# Editing a minibinder against a bacterial ACT domain

The surface covered by this binder is made of a helix, the loop leading into it and the neighboring strands of a bacterial ACT domain-containing protein. It mixes small residues and hydrophobic side chains with a few charged groups. The binder is a helical minibinder of 84 residues.

Target sequence: MALFTMQVSLPDRPGSLGMLASAIGSAGADIRGLEVLKSEGGTGYDQITVAVPGTDPSDLVEILNSIGGVEVLSIEPVAN

Starting binder sequence: MSREEKIKELLRKILEIVEKANEKPSEEMIEKVEKIIEEIENGEEISDSELDSVIDVLLENLNGLSKKATVKAIKIIIQIRKLQ

Folding the sequences together gives this model.
Amino acid sequence: MALFTMQVSLPDRPGSLGMLASAIGSAGADIRGLEVLKSEGGTGYDQITVAVPGTDPSDLVEILNSIGGVEVLSIEPVAN
Amino acid sequence: MSREEKIKELLRKILEIVEKANEKPSEEMIEKVEKIIEEIENGEEISDSELDSVIDVLLENLNGLSKKATVKAIKIIIQIRKLQ
Repeated sequence: MALFTMQVSLPDRPGSLGMLASAIGSAGADIRGLEVLKSEGGTGYDQITVAVPGTDPSDLVEILNSIGGVEVLSIEPVAN
Repeated sequence: MSREEKIKELLRKILEIVEKANEKPSEEMIEKVEKIIEEIENGEEISDSELDSVIDVLLENLNGLSKKATVKAIKIIIQIRKLQ
């Protein structure tokens, strides 16, 4: 598995983060880190570190972007 | 502390968080968590496959939590995965 850190935006309301975490798990990725960045205008911003099967996170990113109100703002490999 | 004792402690913390939620946790989640705790108390080792199964059910039971409680639960799940 390969490690990536991503910044995501999602609705800032109960249940949104749990749903996102469940979607990441269902896509076969493991959550390895979570940092709450900020909340502005009803939108929450979090940094999530994930371990992804293989070396290409693009399928995970497309799955998450298909969720209403969710956007992957950036994704970077975890450097040595 | 042994791996299994750490697993037991972490699962009890998640139970406390989820039981205070606005929505009832699923019966499946409660049964899986309690079964693992009982197995540890009986001296059994817990397989990585069993941990994967309980983690999947825990992730499905976060939707009734406040954001603060969800963050705490996810951080505990991260600690459980470190024991695999």

All structures and changes in binding described here come from computation, and none has been measured. Each design edits the binder and is compared with the working design, the best one up to that point.

## 1. Leu62Phe/Asn63Asp

What does Leu62Phe/Asn63Asp do in the binder loop between helices 3 and 4?

The pair ranks lower and is dropped. Phe62 rests on target Gly18 as leucine did, but Asp63 loses asparagine's hydrogen bond to the backbone of target Met19. Binder Leu65 gains a backbone hydrogen bond to target Gly15, which apparently does not compensate. Either edit could be responsible.

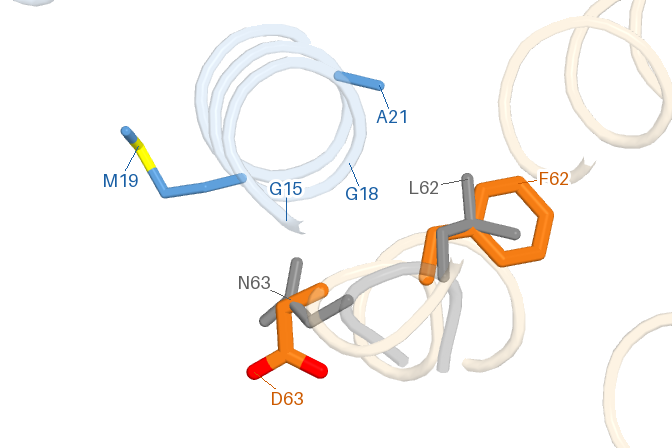
Leu62Phe/Asn63Asp near target Gly15, Gly18 and Met19, with old side chains gray, new ones orange and target residues blue. Dashes in these pictures mark polar contacts in a single prediction; the text follows the consensus of the predictions, so the two can differ.

## 2. Lys75Glu

How does a charge reversal on helix 4, Lys75Glu, fare?

It is computed to be favorable and enters the working design. Lys75 only grazed target Leu34, and Glu75 has no stable partner on the target, so the contacts do not explain the gain.

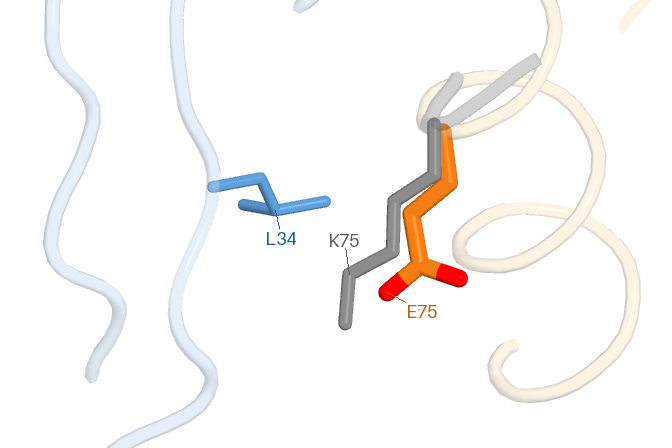
Lys75Glu beside target Leu34.

## 3. Leu59Ala

What happens when Leu59Ala shortens a side chain on helix 3?

Predicted binding is greatly reduced, and leucine stays. Leu59 lies against Ala21 on the target helix, whereas the alanine variant cannot be placed reliably on the target. A partner as small as alanine probably needs the binder to supply the reach.

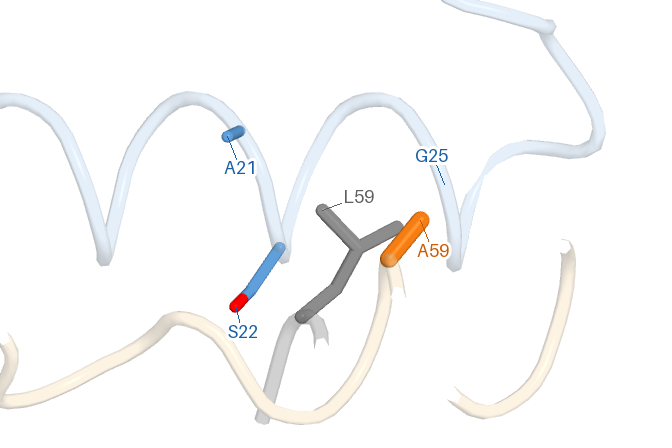
Leu59Ala with target Ala21, Ser22 and Gly25.

## 4. Lys68Val/Val71Ile

Where does Lys68Val/Val71Ile, on helix 4, leave the design?

It underperforms in silico and is set aside. Position 68 makes no lasting target contact with either residue. Ile71 keeps valine's contact with target Leu34 and adds Val36, but binder Lys67 loses its own packing there. One contact may simply replace another, though the edits cannot be judged separately.

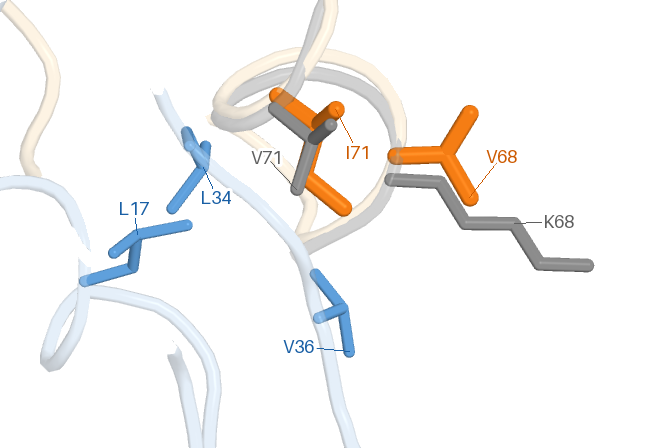
Lys68Val/Val71Ile with target Leu17, Leu34 and Val36.

## 5. Ile78Gln

How does the interface respond to a polar side chain from Ile78Gln?

The modelled interaction gets much weaker, so isoleucine remains. From helix 4, Ile78 covers target strand residues Ile31, Arg32 and Gly33; with glutamine, no dependable binding arrangement emerges. Burying an amide here likely costs its hydrogen bonds to water while sacrificing hydrophobic packing.

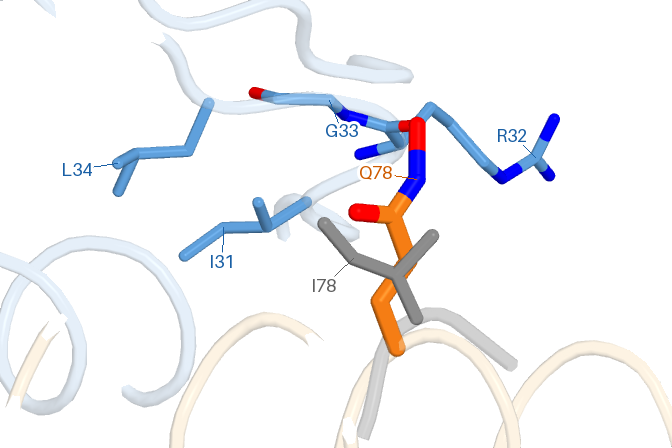
Ile78Gln alongside target Ile31, Arg32, Gly33 and Leu34.

## 6. Leu62Gln

What comes of Leu62Gln in the binder loop?

This design ranks far lower and is discarded. Leu62 sits over target Gly18, while the glutamine variant's placement is uncertain. Glycine leaves the helix backbone exposed, and that flat patch plausibly prefers a nonpolar cover.

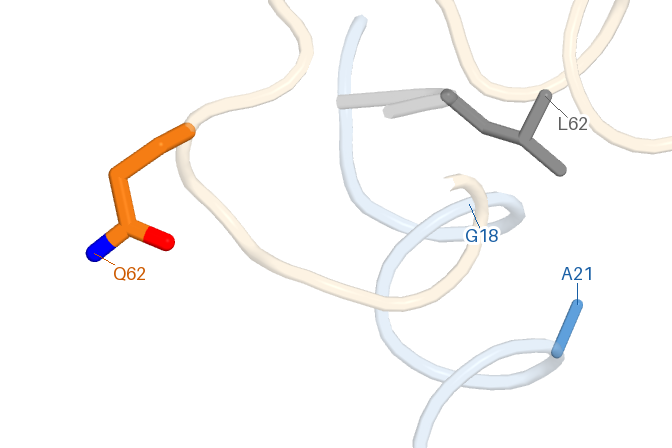
Leu62Gln, overlaid on the earlier design's pose, with target Gly18 and Ala21.

## 7. Lys67Gln/Ile78Asp

What is the effect of Lys67Gln/Ile78Asp on helix 4?

It is computed to be strongly unfavorable, and neither edit is kept. In the working design, Lys67 forms salt bridges with target Asp12 and Asp46 and leans on Val36, while Ile78 covers the target strand. The variant yields no trustworthy complex. Removing the positive charge and putting a carboxylate at a packing position could both contribute.

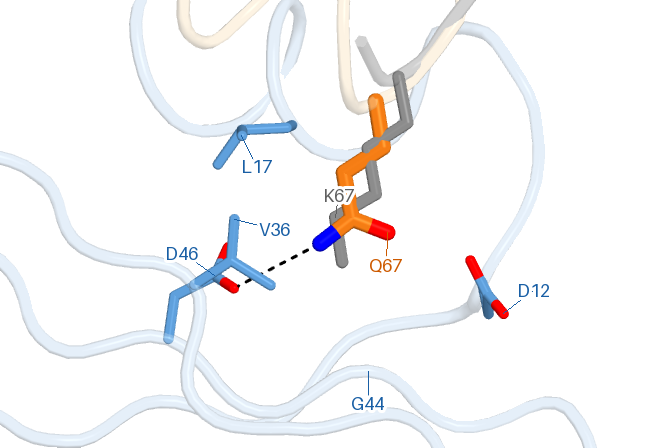
Lys67Gln among target Asp12, Val36 and Asp46.

## 8. Val71Tyr

How does an aromatic ring, introduced by Val71Tyr, compare?

Predicted binding is reduced, and the working design keeps valine. Tyrosine extends the contact from target Leu34 to Val36, but binder Lys67 again loses its hold on that target valine. As in design 4, a larger residue at position 71 may crowd the lysine.

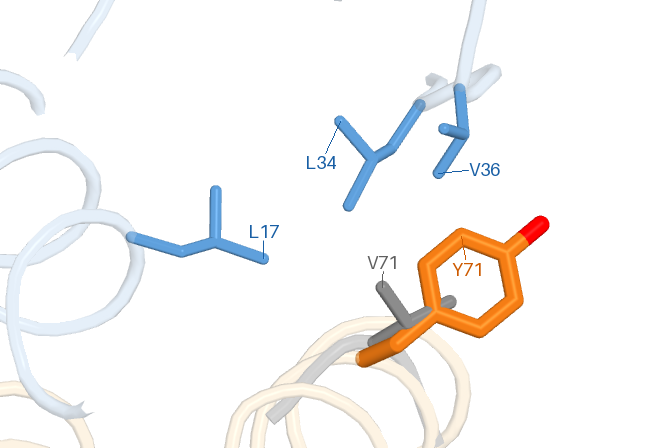
Val71Tyr facing target Leu17, Leu34 and Val36.

## 9. Leu59Ile/Glu60Arg

What follows from the adjacent helix 3 edits Leu59Ile/Glu60Arg?

The modelled interaction gets weaker, and both are dropped. Ile59 retains target Ala21 and adds Ser22, which Arg60 only brushes, as glutamate did. Elsewhere, binder Asn63 loses its hydrogen bond to target Met19, and binder Ile74 leaves target Ala21. The pair may shift how the binder sits on the target helix.

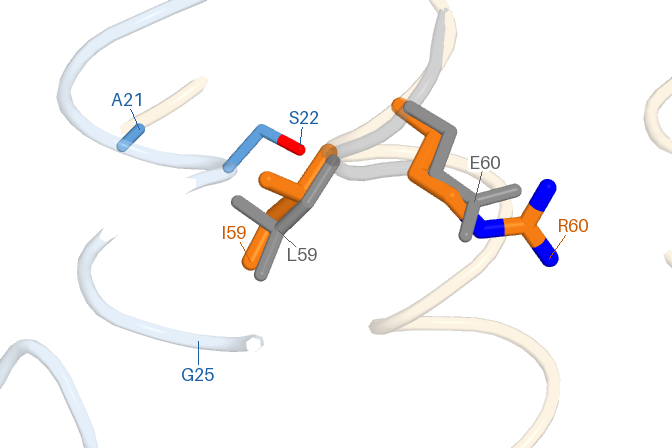
Leu59Ile/Glu60Arg near target Ala21, Ser22 and Gly25.

## 10. Leu65Phe

Does the loop edit Leu65Phe make a difference?

It underperforms in silico by a wide margin and is not adopted. Leu65 only skims target Pro14 and Gly15, whereas Phe65 makes a backbone hydrogen bond with that glycine. Binder Asn63 trades its hydrogen bond to target Met19 for packing. The ring may distort the loop, but these contacts hardly explain so large a loss.

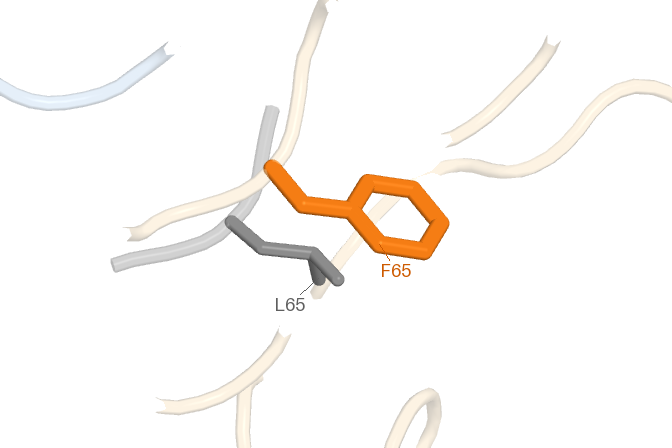
Leu65Phe, with no target residue near enough to be drawn.

## 11. Lys67Arg/Arg81Lys

What results from Lys67Arg/Arg81Lys, which preserves both charges?

The design ranks lower and is left behind. Arg67 keeps the salt bridge to target Asp46 and hydrogen-bonds to Ser39, but gives up Asp12 and Val36. Lys81 pairs with target Asp30 as arginine did. Binder Val71 picks up target Val36, and binder Asn63 loses its bond to target Met19. The loss cannot be assigned to either edit alone.

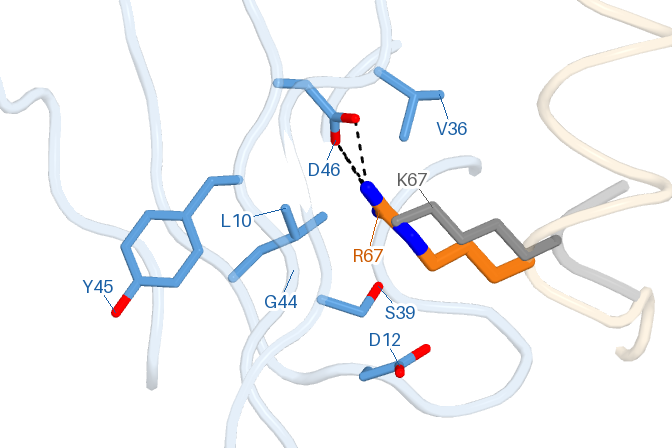
Lys67Arg with target Asp12, Val36, Ser39 and Asp46.

## 12. Arg81Asn

How does Arg81Asn, late in helix 4, turn out?

It is computed to be unfavorable, so arginine stays. Arg81 both lies against target Asp30 and forms a salt bridge with it. Asn81 instead hydrogen-bonds to the backbone of target Ile31, and binder Leu59 gains target Ser22. These additions seem to be worth less than the charge pair.

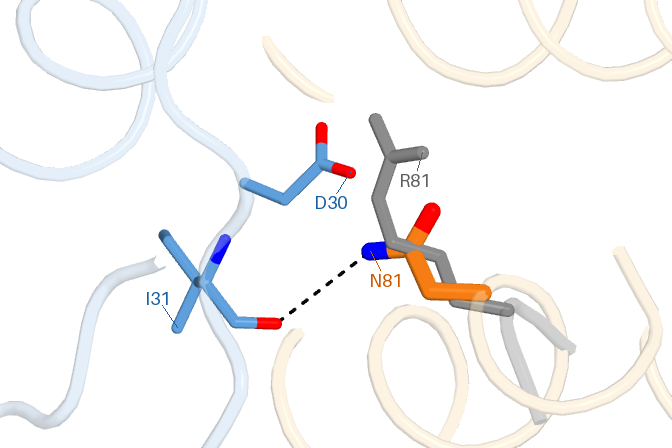
Arg81Asn beside target Asp30 and Ile31.

## 13. Ile74Val

What does trimming helix 4 by one carbon with Ile74Val do?

Predicted binding is reduced, and isoleucine is retained. Ile74 spans target Leu17 and Ala21 on the helix and Leu34 on the strand, but valine reaches only Leu34. The lost helix packing probably outweighs a new backbone hydrogen bond between binder Leu65 and target Gly15.

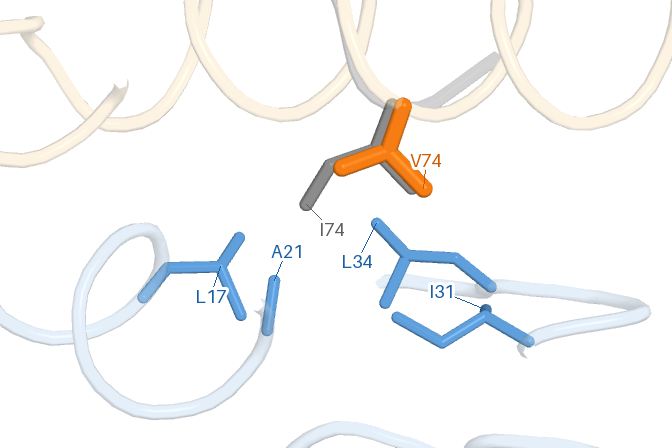
Ile74Val with target Leu17, Ala21, Ile31 and Leu34.

## 14. Leu59Pro/Leu65Gln

How does the design fare when Leu59Pro/Leu65Gln replaces two leucines?

It ranks far lower, and both leucines remain. Leu59 met target Ala21 and Leu65 lightly touched target Pro14 and Gly15, but the variant has no reliable position on the target. Proline lacks the backbone hydrogen that a helix uses and may disrupt helix 3, although glutamine could also contribute.

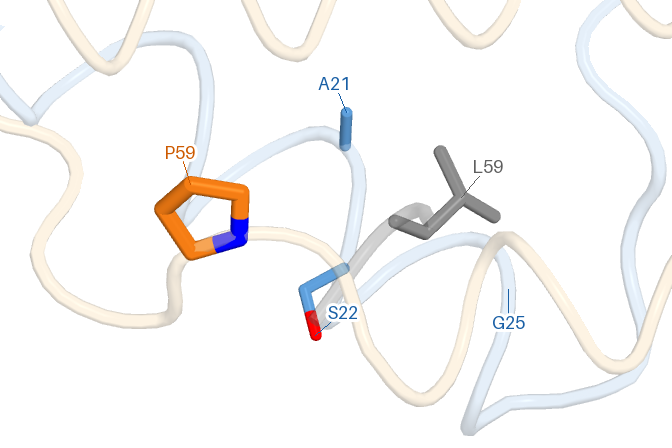
Leu59Pro, superimposed on the earlier design's pose, with target Ala21, Ser22 and Gly25.

## 15. Val71Ile/Ile78Val

What if Val71Ile/Ile78Val moves bulk along helix 4?

The swap underperforms in silico and is not kept. Val78 holds target Ile31 and Arg32 but no longer reaches Gly33. Ile71 adds target Val36 to Leu34, while binder Lys67 once more loses that contact. Thinner coverage of the strand and a displaced lysine are both plausible costs.

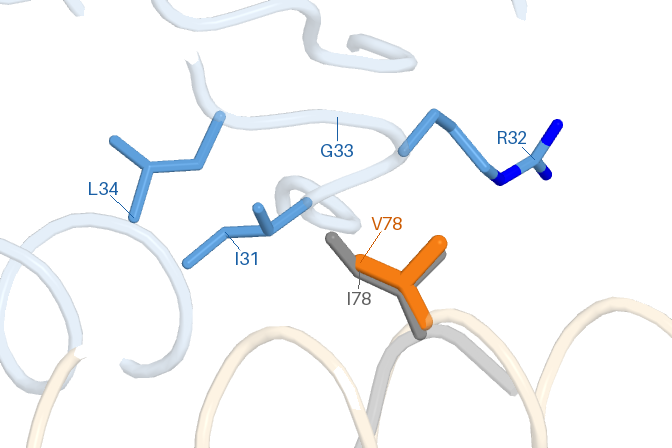
Ile78Val alongside target Ile31, Arg32 and Gly33.

## 16. Lys67Arg/Val71Ile

How do two earlier edits behave when combined as Lys67Arg/Val71Ile?

The modelled interaction gets stronger, and both join the working design. Arg67 maintains the salt bridges to target Asp12 and Asp46 while releasing Val36. Ile71 covers target Leu17 and Val36 as well as Leu34, and binder Leu65 gains a backbone hydrogen bond to target Gly15.

Each edit appeared in lower-ranking designs with other partners, which suggests that context matters. Arginine may serve the aspartates while leaving the hydrophobic patch to isoleucine, but neither edit is tested alone.

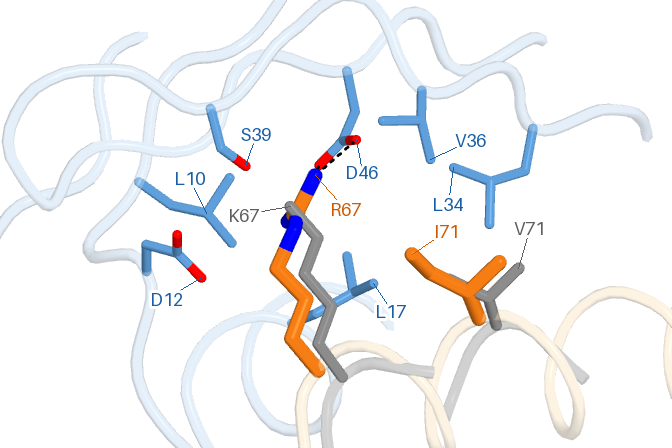
Lys67Arg/Val71Ile with target Asp12, Leu17, Leu34, Val36 and Asp46.

## 17. Asn63Thr/Thr70Ala

What does Asn63Thr/Thr70Ala bring to the loop and helix 4?

Predicted binding is improved, and both edits are carried forward. Thr63 rests against target Met19 in place of asparagine's hydrogen bond to its backbone. Ala70 touches target Leu17 as threonine did. Removing a hydroxyl near that leucine may help, as may the new packing, but their shares are unknown.

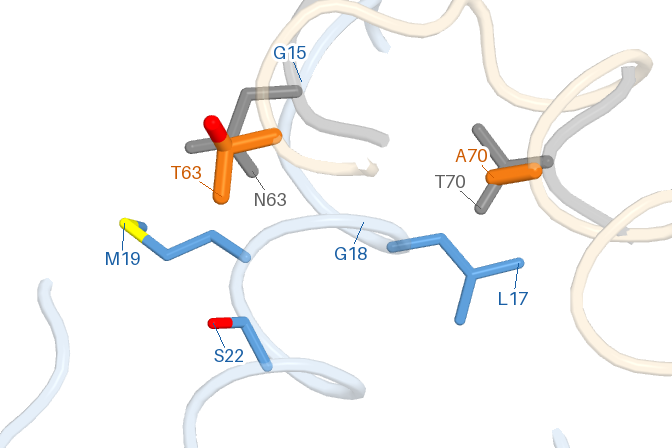
Asn63Thr/Thr70Ala near target Leu17, Gly18 and Met19.

## What this target wants from a binder

The best design overall is design 17, which carries Asn63Thr/Lys67Arg/Thr70Ala/Val71Ile/Lys75Glu. It ranks far higher than the start, and its interface is predicted with confidence.

Final binder sequence: MSREEKIKELLRKILEIVEKANEKPSEEMIEKVEKIIEEIENGEEISDSELDSVIDVLLENLTGLSRKAAIKAIEIIIQIRKLQ

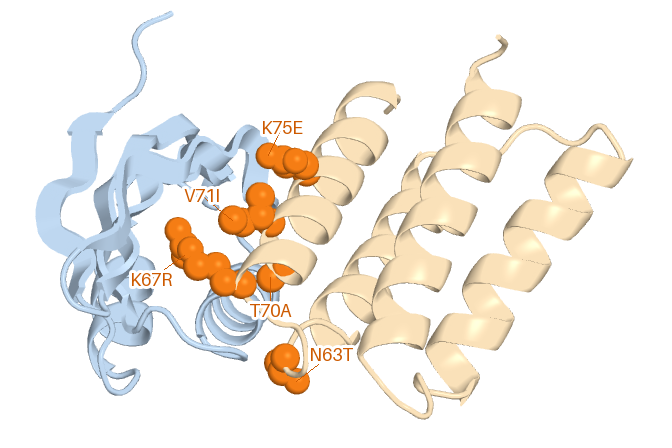
The final complex, with the target pale blue, the binder pale orange and side chains that differ from the start as orange spheres.

The predictions favor aliphatic side chains long enough to reach the target's small residues. On the target helix, binder Leu59 covers Ala21 and binder Leu62 covers Gly18. Binder Ile74 bridges target Leu17, Ala21 and Leu34, while binder Ile78 lies along target Ile31 to Gly33.

Around this core they favor positive charges, with binder Arg81 paired to target Asp30 and binder Arg67 to target Asp46. Arg67 does well together with Ile71, which covers target Leu17, Leu34 and Val36. Binder Thr63 and Ala70 are likewise favored as a pair, against target Met19 and Leu17. The backbone of binder Leu65 bonds to target Gly15, and binder Glu75 is preferred without an evident contact.

The predictions argue against shortening binder positions 59 or 74, placing polar residues at 62 or 78, adding aromatic rings at 65 or 71, and removing the charge at 81. Several lower-ranking designs gain a contact while losing one elsewhere, so an edit is best judged along with its effect on the rest of the interface.